Engineer: The target is a bacterial Ig domain-containing protein from Enterococcus, possibly just one domain of it.

Target sequence: MKYKRNIKMKEYTLGKDTHVSGELLGDIKTIRLEVDGELKRGSTLEFTDKTAFNYYAIDKIKNKHSKVYMVAFDDNDQYVLKRRVKIK

Starting minibinder, 93 residues: QSLLEEFEFDFDFDFEKDGNYSTRELLLIIAKIYAAAFYGNRAEKKKAIELFEQLLDVADEYEASQELRNFAFNKRQDVRAALERVEREEREQ

The predicted pose of the binder on its target:
């Protein structure tokens, strides 16, 4: 069964978590963290309908007031969608 | 007078609910906001980025077409790059 493309994430606890973790649904090839509008390095994943991910973020998320998104791209490197990372 | 004042976008827009704008109309609005920001000053670039972010939030939530999302995202990124260059040059003067 194919999933509609989406990103589902756990909350990120500043000072305790080192990774943003969650699940990618549908055909997503690359994710990139966006912090206050700056896209960070991408993590390329195997092409599947459902993929768990663990994105190392401790060096990128510095305070709880940052606007942080996980941004997804397809296999043509085109923007698919983004989801806000909830930070505690 | 800012060109962005002529292109005010109703960010309560629900493409499926009220039908005020087709996908093509939204793409044209995005292009107009981008053009205004490209020739605009620092404040107009900042306002365009805010408008694109709001549009992207609505488009992602209501699963607007991939074409619309991709175009809005890319134009926002282009304006952010231009703004960053302007702000960097101002700091170095």
């Amino acid at each position: 069964m194919k999933y509609k493309r989406n990103i589902k994430m756990k909350e990120y606890t500043l000072g305790k978590d080192t990774h943003v973790s969650g699940e990618l649904l549908g055909d997503i090839k690359t994710i990139r963290l966006e912090v206050d509008g700056e896209l960070k390095r991408g993590s390329t994943l195997e092409f599947t309908d459902k993929t768990a991910f663990n994105y190392y973020a401790i060096d990128k998320i510095k305070n709880k007031h940052s606007k942080v998104y996980m941004v997804a791209f397809d296999d043509n490197d085109q923007y698919v969608l983004k989801r806000r990372v909830k930070i505690k | 007078q800012s060109l962005l004042e002529e292109f005010e976008f109703d960010f309560d827009f629900d493409f499926e609910k009220d039908g005020n704008y087709s996908t093509r109309e939204l793409l044209l609005i995005i292009a107009k906001i981008y053009a205004a920001a490209f020739y605009g000053n620092r404040a107009e670039k900042k306002k365009a980025i805010e408008l694109f972010e709001q549009l992207l939030d609505v488009a992602d939530e209501y699963e607007a077409s991939q074409e619309l999302r991709n175009f809005a995202f890319n134009k926002r990124q282009d304006v952010r790059a231009a703004l960053e260059r302007v702000e960097r040059e101002e700091r170095e003067q």

Where is the site?

Analyst: It spans target strand residues E34, V71, F73 and V80 to R83, with loop residues including K4, R5, G37, L39, Q78 and Y79. The binder faces it with helices 3 and 4. All structures and binding outcomes here are computed, not measured.

Engineer: The first mutant of the binder is D60->N + Q66->R + F73->L. What happens?

Analyst: D60 contacts target Y79, L81 and K82, Q66 hydrogen-bonds to target R5 and Y79, and binder F73 lies against target L39, V71, F73 and Y79. Predicted affinity decreases, and no reliable pose emerges. Shrinking the aromatic or putting arginine near target R5 could hurt, but the edits are not separated.

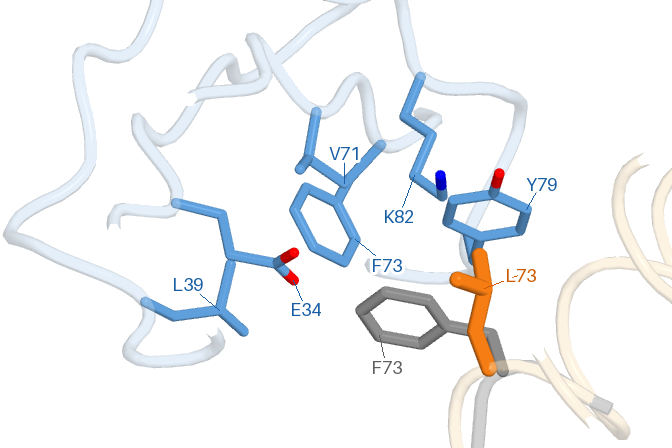
F73->L overlaid on the earlier pose near target L39, V71, F73 and Y79, with the old side chain gray, the new orange and target residues blue. Only one of the repeated predictions is pictured each time, with dashes for its possible hydrogen bonds; some don't hold up in repeat predictions, and the text doesn't count them.

Engineer: What about Y21->L + D60->H + R69->A?

Analyst: Y21 has no stable contact, D60 is as before, and R69 rests on target Y79 and hydrogen-bonds to the V80 backbone. The calculation favors this mutant, which becomes the parent sequence. H60 meets target L81 and hydrogen-bonds to R83, while A69 stays against Y79. Binder Q66 gains a hydrogen bond to target D74, and binder N70 settles against Y79. Removing arginine near a basic surface may help, though no edit can claim the credit alone.

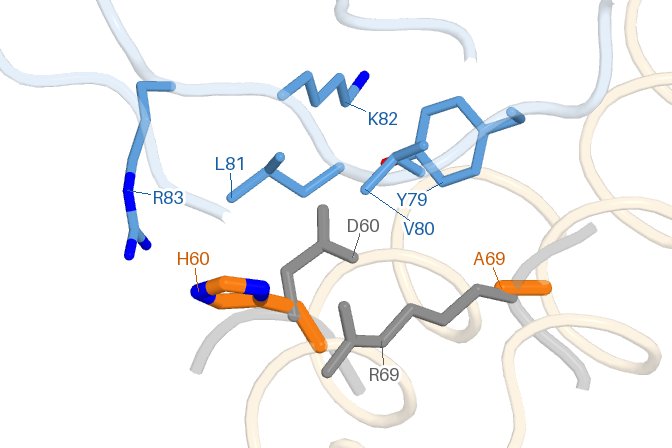
D60->H + R69->A beside target Y79, V80, L81 and R83.

Engineer: And E53->N by itself?

Analyst: E53 forms a salt bridge with target K82, though it also sits near the like-charged target E34. The result is a large predicted loss, with no dependable pose. The attraction to the lysine apparently outweighs that repulsion.

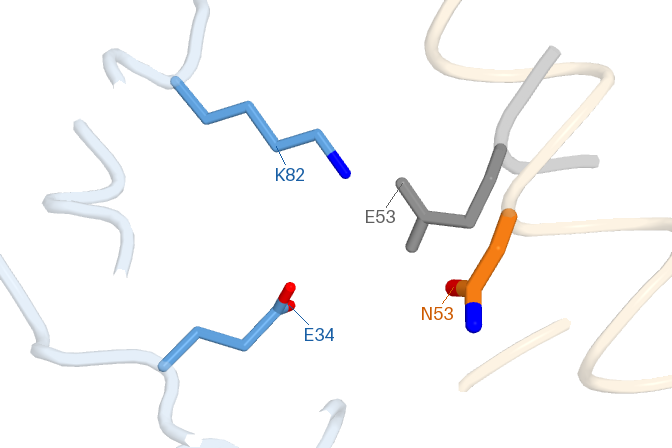
E53->N near target E34 and K82.

Engineer: Suppose it comes as E50->D + E53->N + R76->S?

Analyst: E50 makes no lasting contact, E53 pairs with target K82, and R76 bridges to target E34 while lying close to K82. Predicted affinity decreases sharply and the placement is uncertain. The position 53 edit could account for this alone.

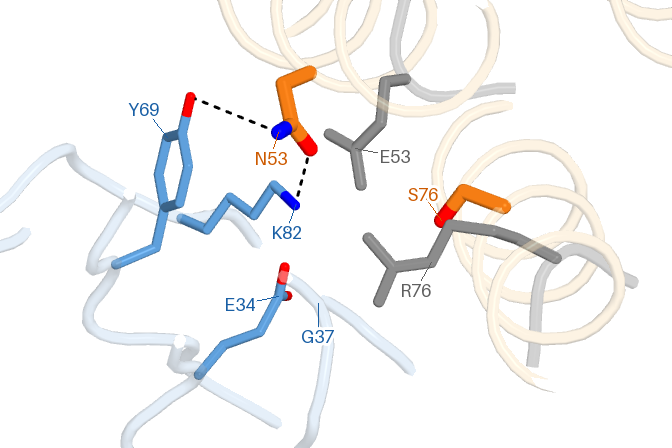
E53->N + R76->S near target E34, G37 and K82.

Engineer: How does E53->R + E63->V + R80->K fare?

Analyst: E53 and E63 form salt bridges with target K82 and K4 respectively. R80 lies along target G37 and E38, hydrogen-bonding to the G37 backbone. This mutant is strongly disfavored by the calculation and has no trustworthy pose. Both acids are gone, and R53 would probably repel K82, but the blame cannot be divided.

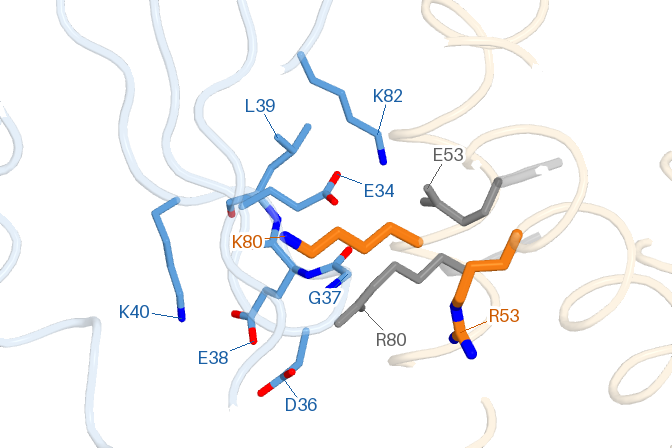
E53->R + R80->K overlaid on the earlier pose near target E34, G37, E38 and K82.

Engineer: Next is E6->R + E53->N + R80->N.

Analyst: E6 has no regular partner, E53 pairs with target K82, and R80 meets target G37 and E38. A large predicted loss follows, without a settled pose. Since E53->N does that alone, it says little about the other edits.

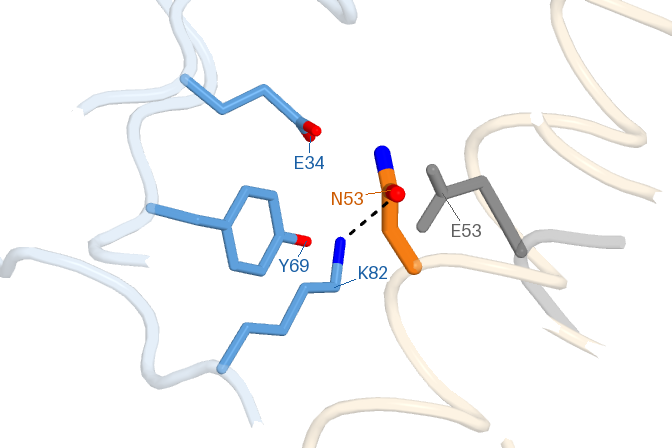
E53->N near target E34, Y69 and K82.

Engineer: What does N70->S do?

Analyst: N70 rests against target Q78 and Y79 and hydrogen-bonds to the Y79 backbone. Predicted affinity is essentially unchanged, and the parent sequence stays. Serine only grazes those residues, so the asparagine's hydrogen bond seems dispensable.

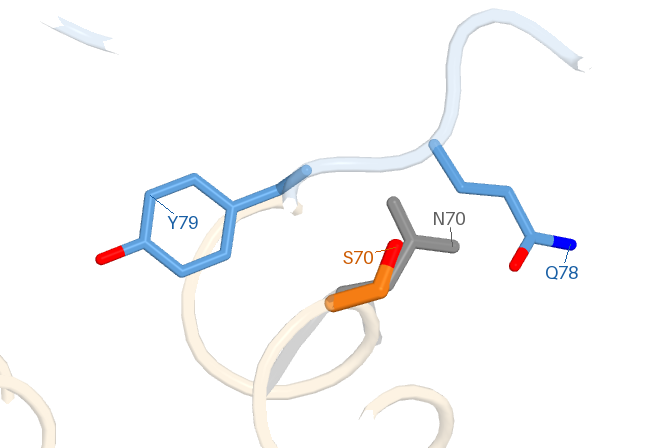
N70->S beside target Q78 and Y79.

Engineer: And E53->D + H60->F + E63->T?

Analyst: E53 pairs with target K82, H60 contacts target L81 and R83, and E63 pairs with target K4. Predicted affinity decreases steeply, leaving no credible pose. Aspartate keeps the charge but may be too short to reach K82. The bulky ring or the missing acid at 63 could equally be responsible.

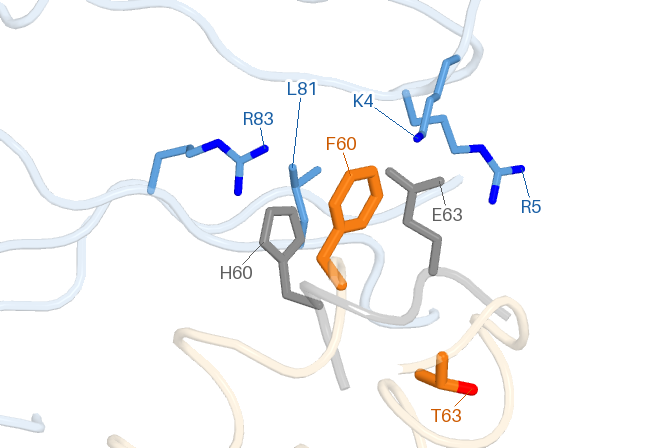
H60->F + E63->T near target K4, R5, L81 and R83.

Engineer: How about N70->F?

Analyst: The asparagine sits against target Q78 and Y79. The calculation strongly disfavors the replacement and gives no reliable pose. Serine is tolerated here, so crowding by the ring is a likelier cause than the lost hydrogen bond.

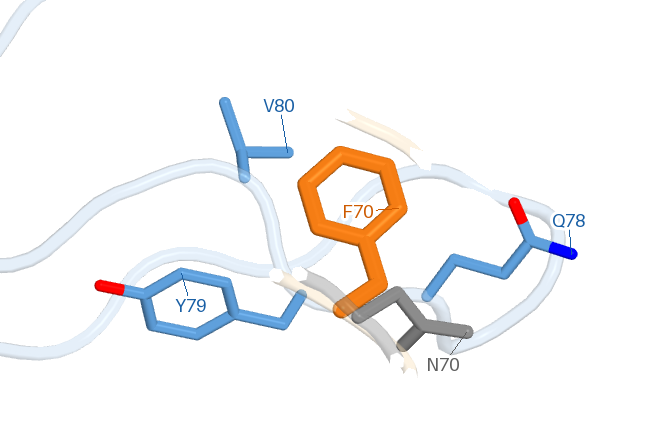
N70->F overlaid on the earlier pose beside target Q78, Y79 and V80.

Engineer: What comes of E25->T + A31->L + R76->N?

Analyst: E25 and A31, in helix 2, have no stable target contacts. R76 bridges to target E34 near the like-charged K82. This is a predicted gain, and all three edits enter the parent sequence. None of the new residues holds a lasting contact, and binder R80 loses its hydrogen bond to target G37. Relief of repulsion with K82 or a change within the binder might help, but the contacts do not settle it.

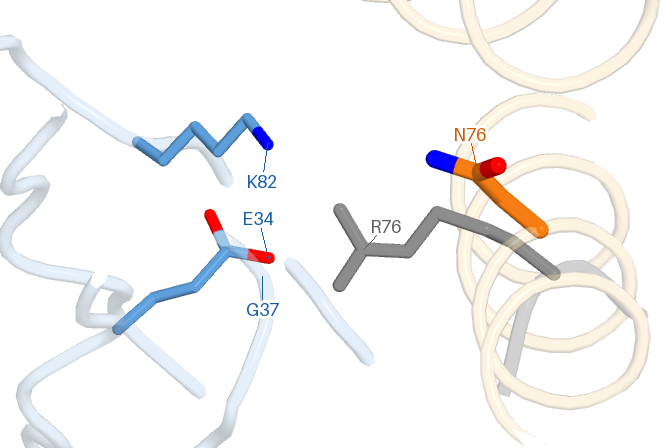
R76->N near target E34, G37 and K82.

Engineer: And L56->N?

Analyst: L56 lies against target Y79. Predicted affinity decreases greatly, and the pose becomes uncertain. A polar amide is probably a poor substitute for leucine's nonpolar surface against that ring.

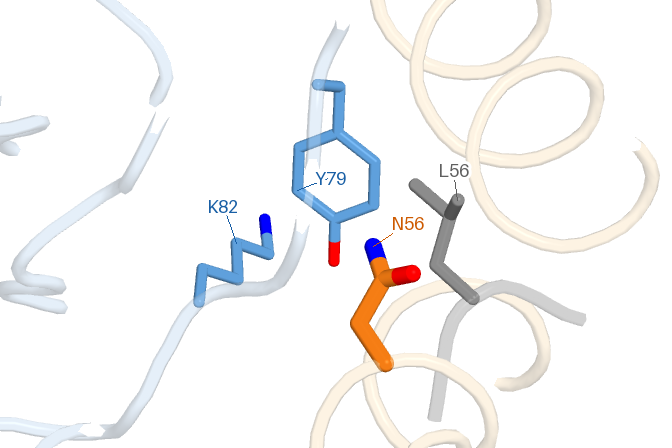
L56->N beside target Y79 and K82.

Engineer: What about H60->L?

Analyst: In the current parent sequence, H60 merely brushes target R5. Predicted affinity increases, so L60 is carried forward. It nestles against target L81, and binder Q66 gains contact with target V80. Leucine against leucine plausibly buries nonpolar surface that the histidine leaves unused.

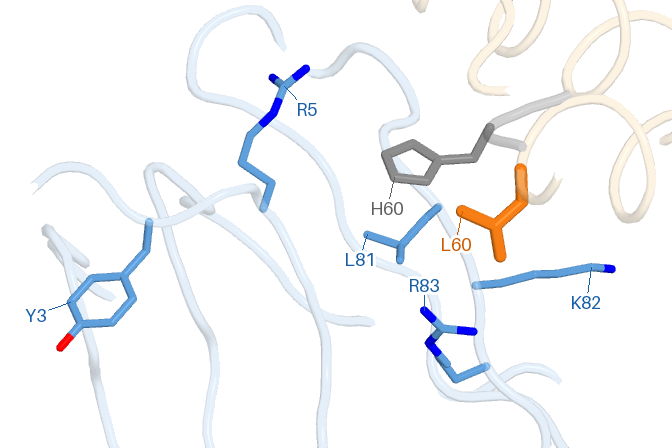
H60->L near target R5, L81 and R83.

Engineer: Now R80->N alone?

Analyst: R80 rests on target G37. The edit brings a large predicted loss. N80 still touches G37, but other contacts shift: binder E53 meets target Y69, binder Q77 hydrogen-bonds to target E34, and binder Q66 leaves target V80. Arginine's length or charge may suit this acidic loop, though the contacts do not clearly explain so large a drop.

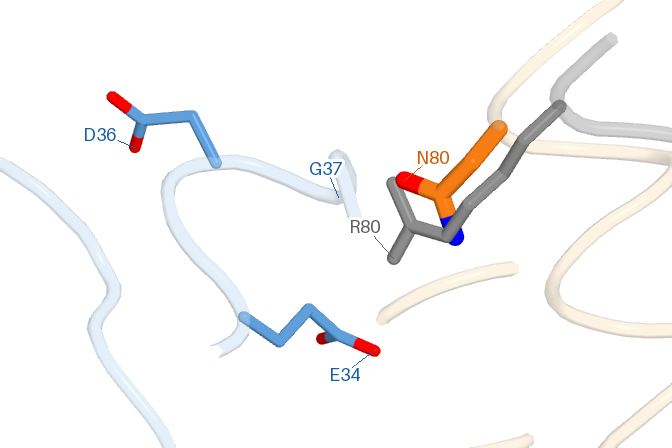
R80->N beside target E34, D36 and G37.

Engineer: What does E53->N do in this parent sequence?

Analyst: E53 still pairs with target K82, near E34. The mutant is heavily disfavored by the calculation, with no dependable pose. The edits adopted since apparently do not make that salt bridge expendable.

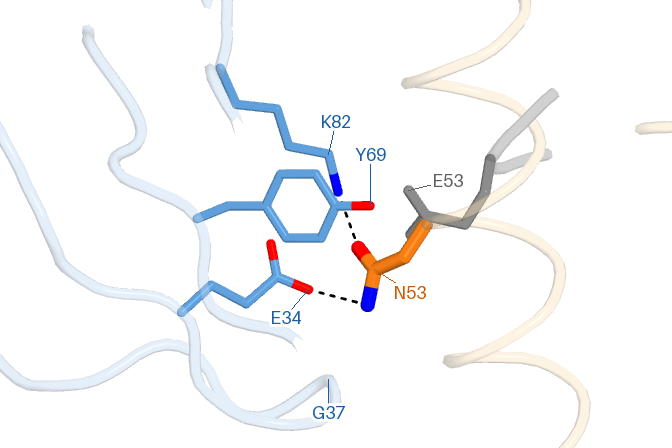
E53->N near target E34, Y69 and K82.

Engineer: And E92->L?

Analyst: E92, at the end of helix 4, has no stable target contact. The prediction hardly moves, and the edit is not kept. Leucine finds no partner either, as expected away from the site.

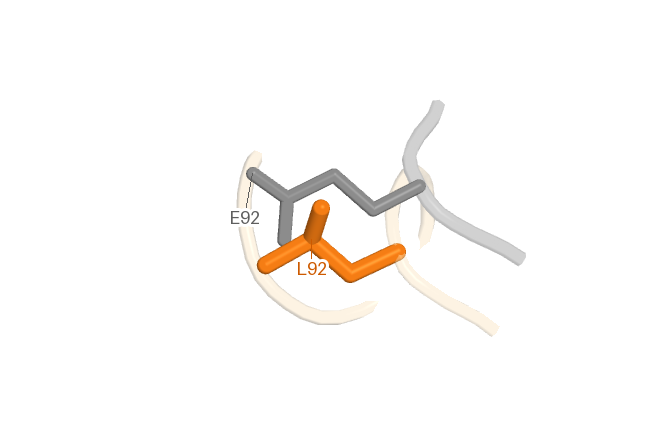
E92->L, with no target residue close enough to draw.

Engineer: How does N70->W fare?

Analyst: N70 still lies against target Q78 and Y79, hydrogen-bonded to the Y79 backbone. Predicted affinity decreases sharply, and no convincing pose appears. As with phenylalanine, there is probably too little room for the ring.

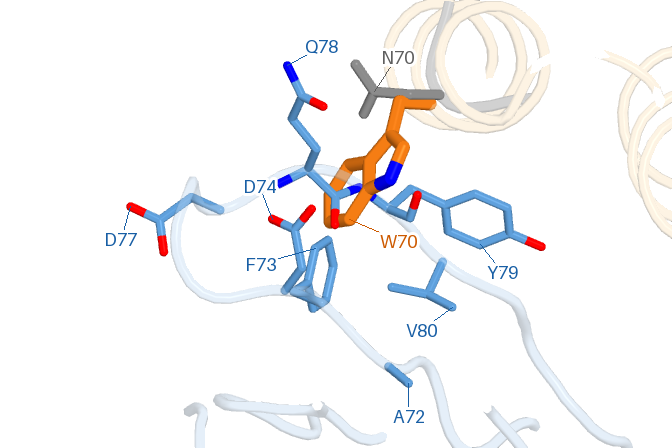
N70->W overlaid on the earlier pose near target Q78, Y79 and V80.

Engineer: What about E53->N + R80->N + E84->K?

Analyst: E53 pairs with target K82, R80 touches target G37, and E84 has no regular partner. Together the edits give a large predicted loss. N53 hydrogen-bonds to K82, N80 stays on G37, and K84 hydrogen-bonds to the target D36 backbone. Binder Q77 reaches target E34, while binder Q66 loses target V80. The new hydrogen bonds seem unable to offset two edits that are each disfavored alone.

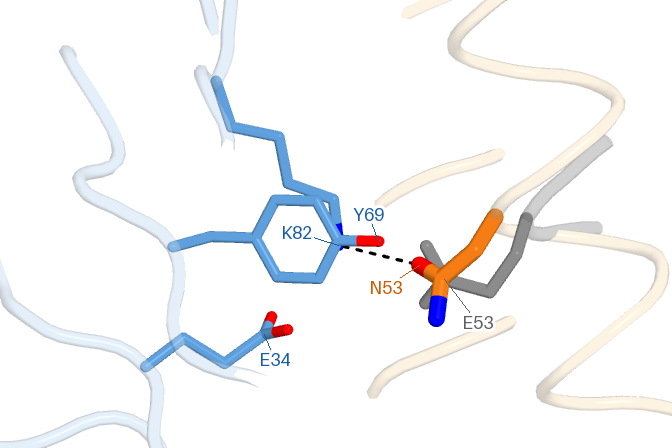
E53->N near target E34, Y69 and K82.

Engineer: And F15->V?

Analyst: F15 is in a binder loop with no stable target contact. Predicted affinity stays about level, so the parent sequence stands. Valine likewise stays clear of the target.

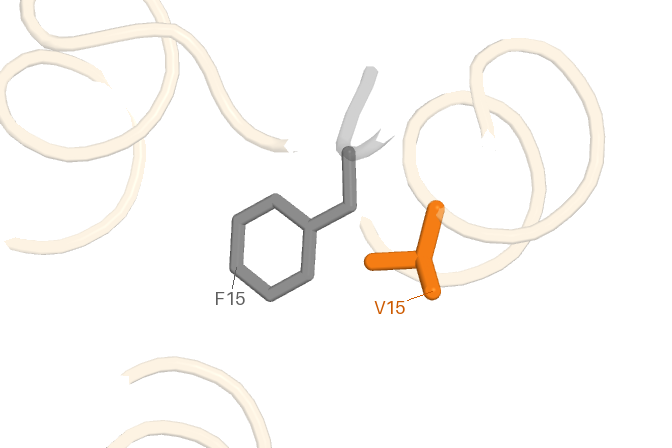
F15->V, with the old binder overlaid on the new pose and no target residue close enough to draw.

Engineer: Which design is best overall?

Analyst: The one carrying Y21->L + E25->T + A31->L + D60->L + R69->A + R76->N relative to the start. It shows a large predicted gain, and its interface is modelled with confidence.

Final sequence: QSLLEEFEFDFDFDFEKDGNLSTRTLLLIILKIYAAAFYGNRAEKKKAIELFEQLLDVALEYEASQELANFAFNKNQDVRAALERVEREEREQ

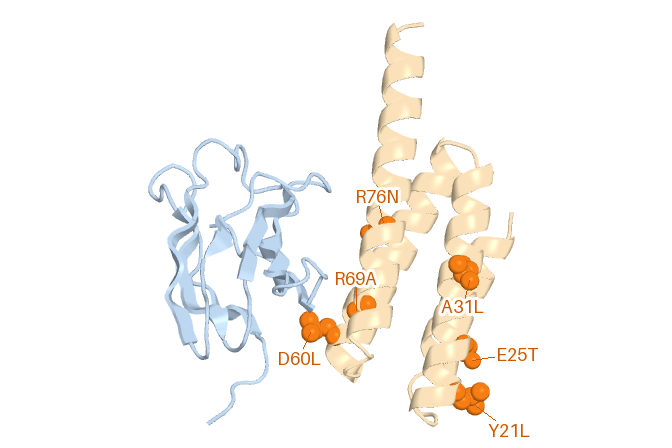
The final complex, with the target pale blue, the binder pale orange and side chains that differ from the start as orange spheres.

Engineer: So what does this target want from a binder?

Analyst: The predictions favor nonpolar side chains around target Y79 and L81, flanked by charged ones. The clearest preferences on the binder are glutamate at 53 for target K82, leucine at 56 for Y79, leucine at 60 for L81, and arginine at 80 by G37. Position 70 favors something small and polar, either asparagine or serine.

Binder F73 covers the target's L39, V71, F73 and Y79 patch, binder E63 pairs with target K4, and binder Q66 hydrogen-bonds to target R5, D74 and Y79. These look worth keeping, though each is changed only alongside other edits. The arginines at 69 and 76 appear unnecessary, with the same caveat.

The predictions argue against removing the charge at 53, putting asparagine at 56 or 80, and placing a large aromatic at 70.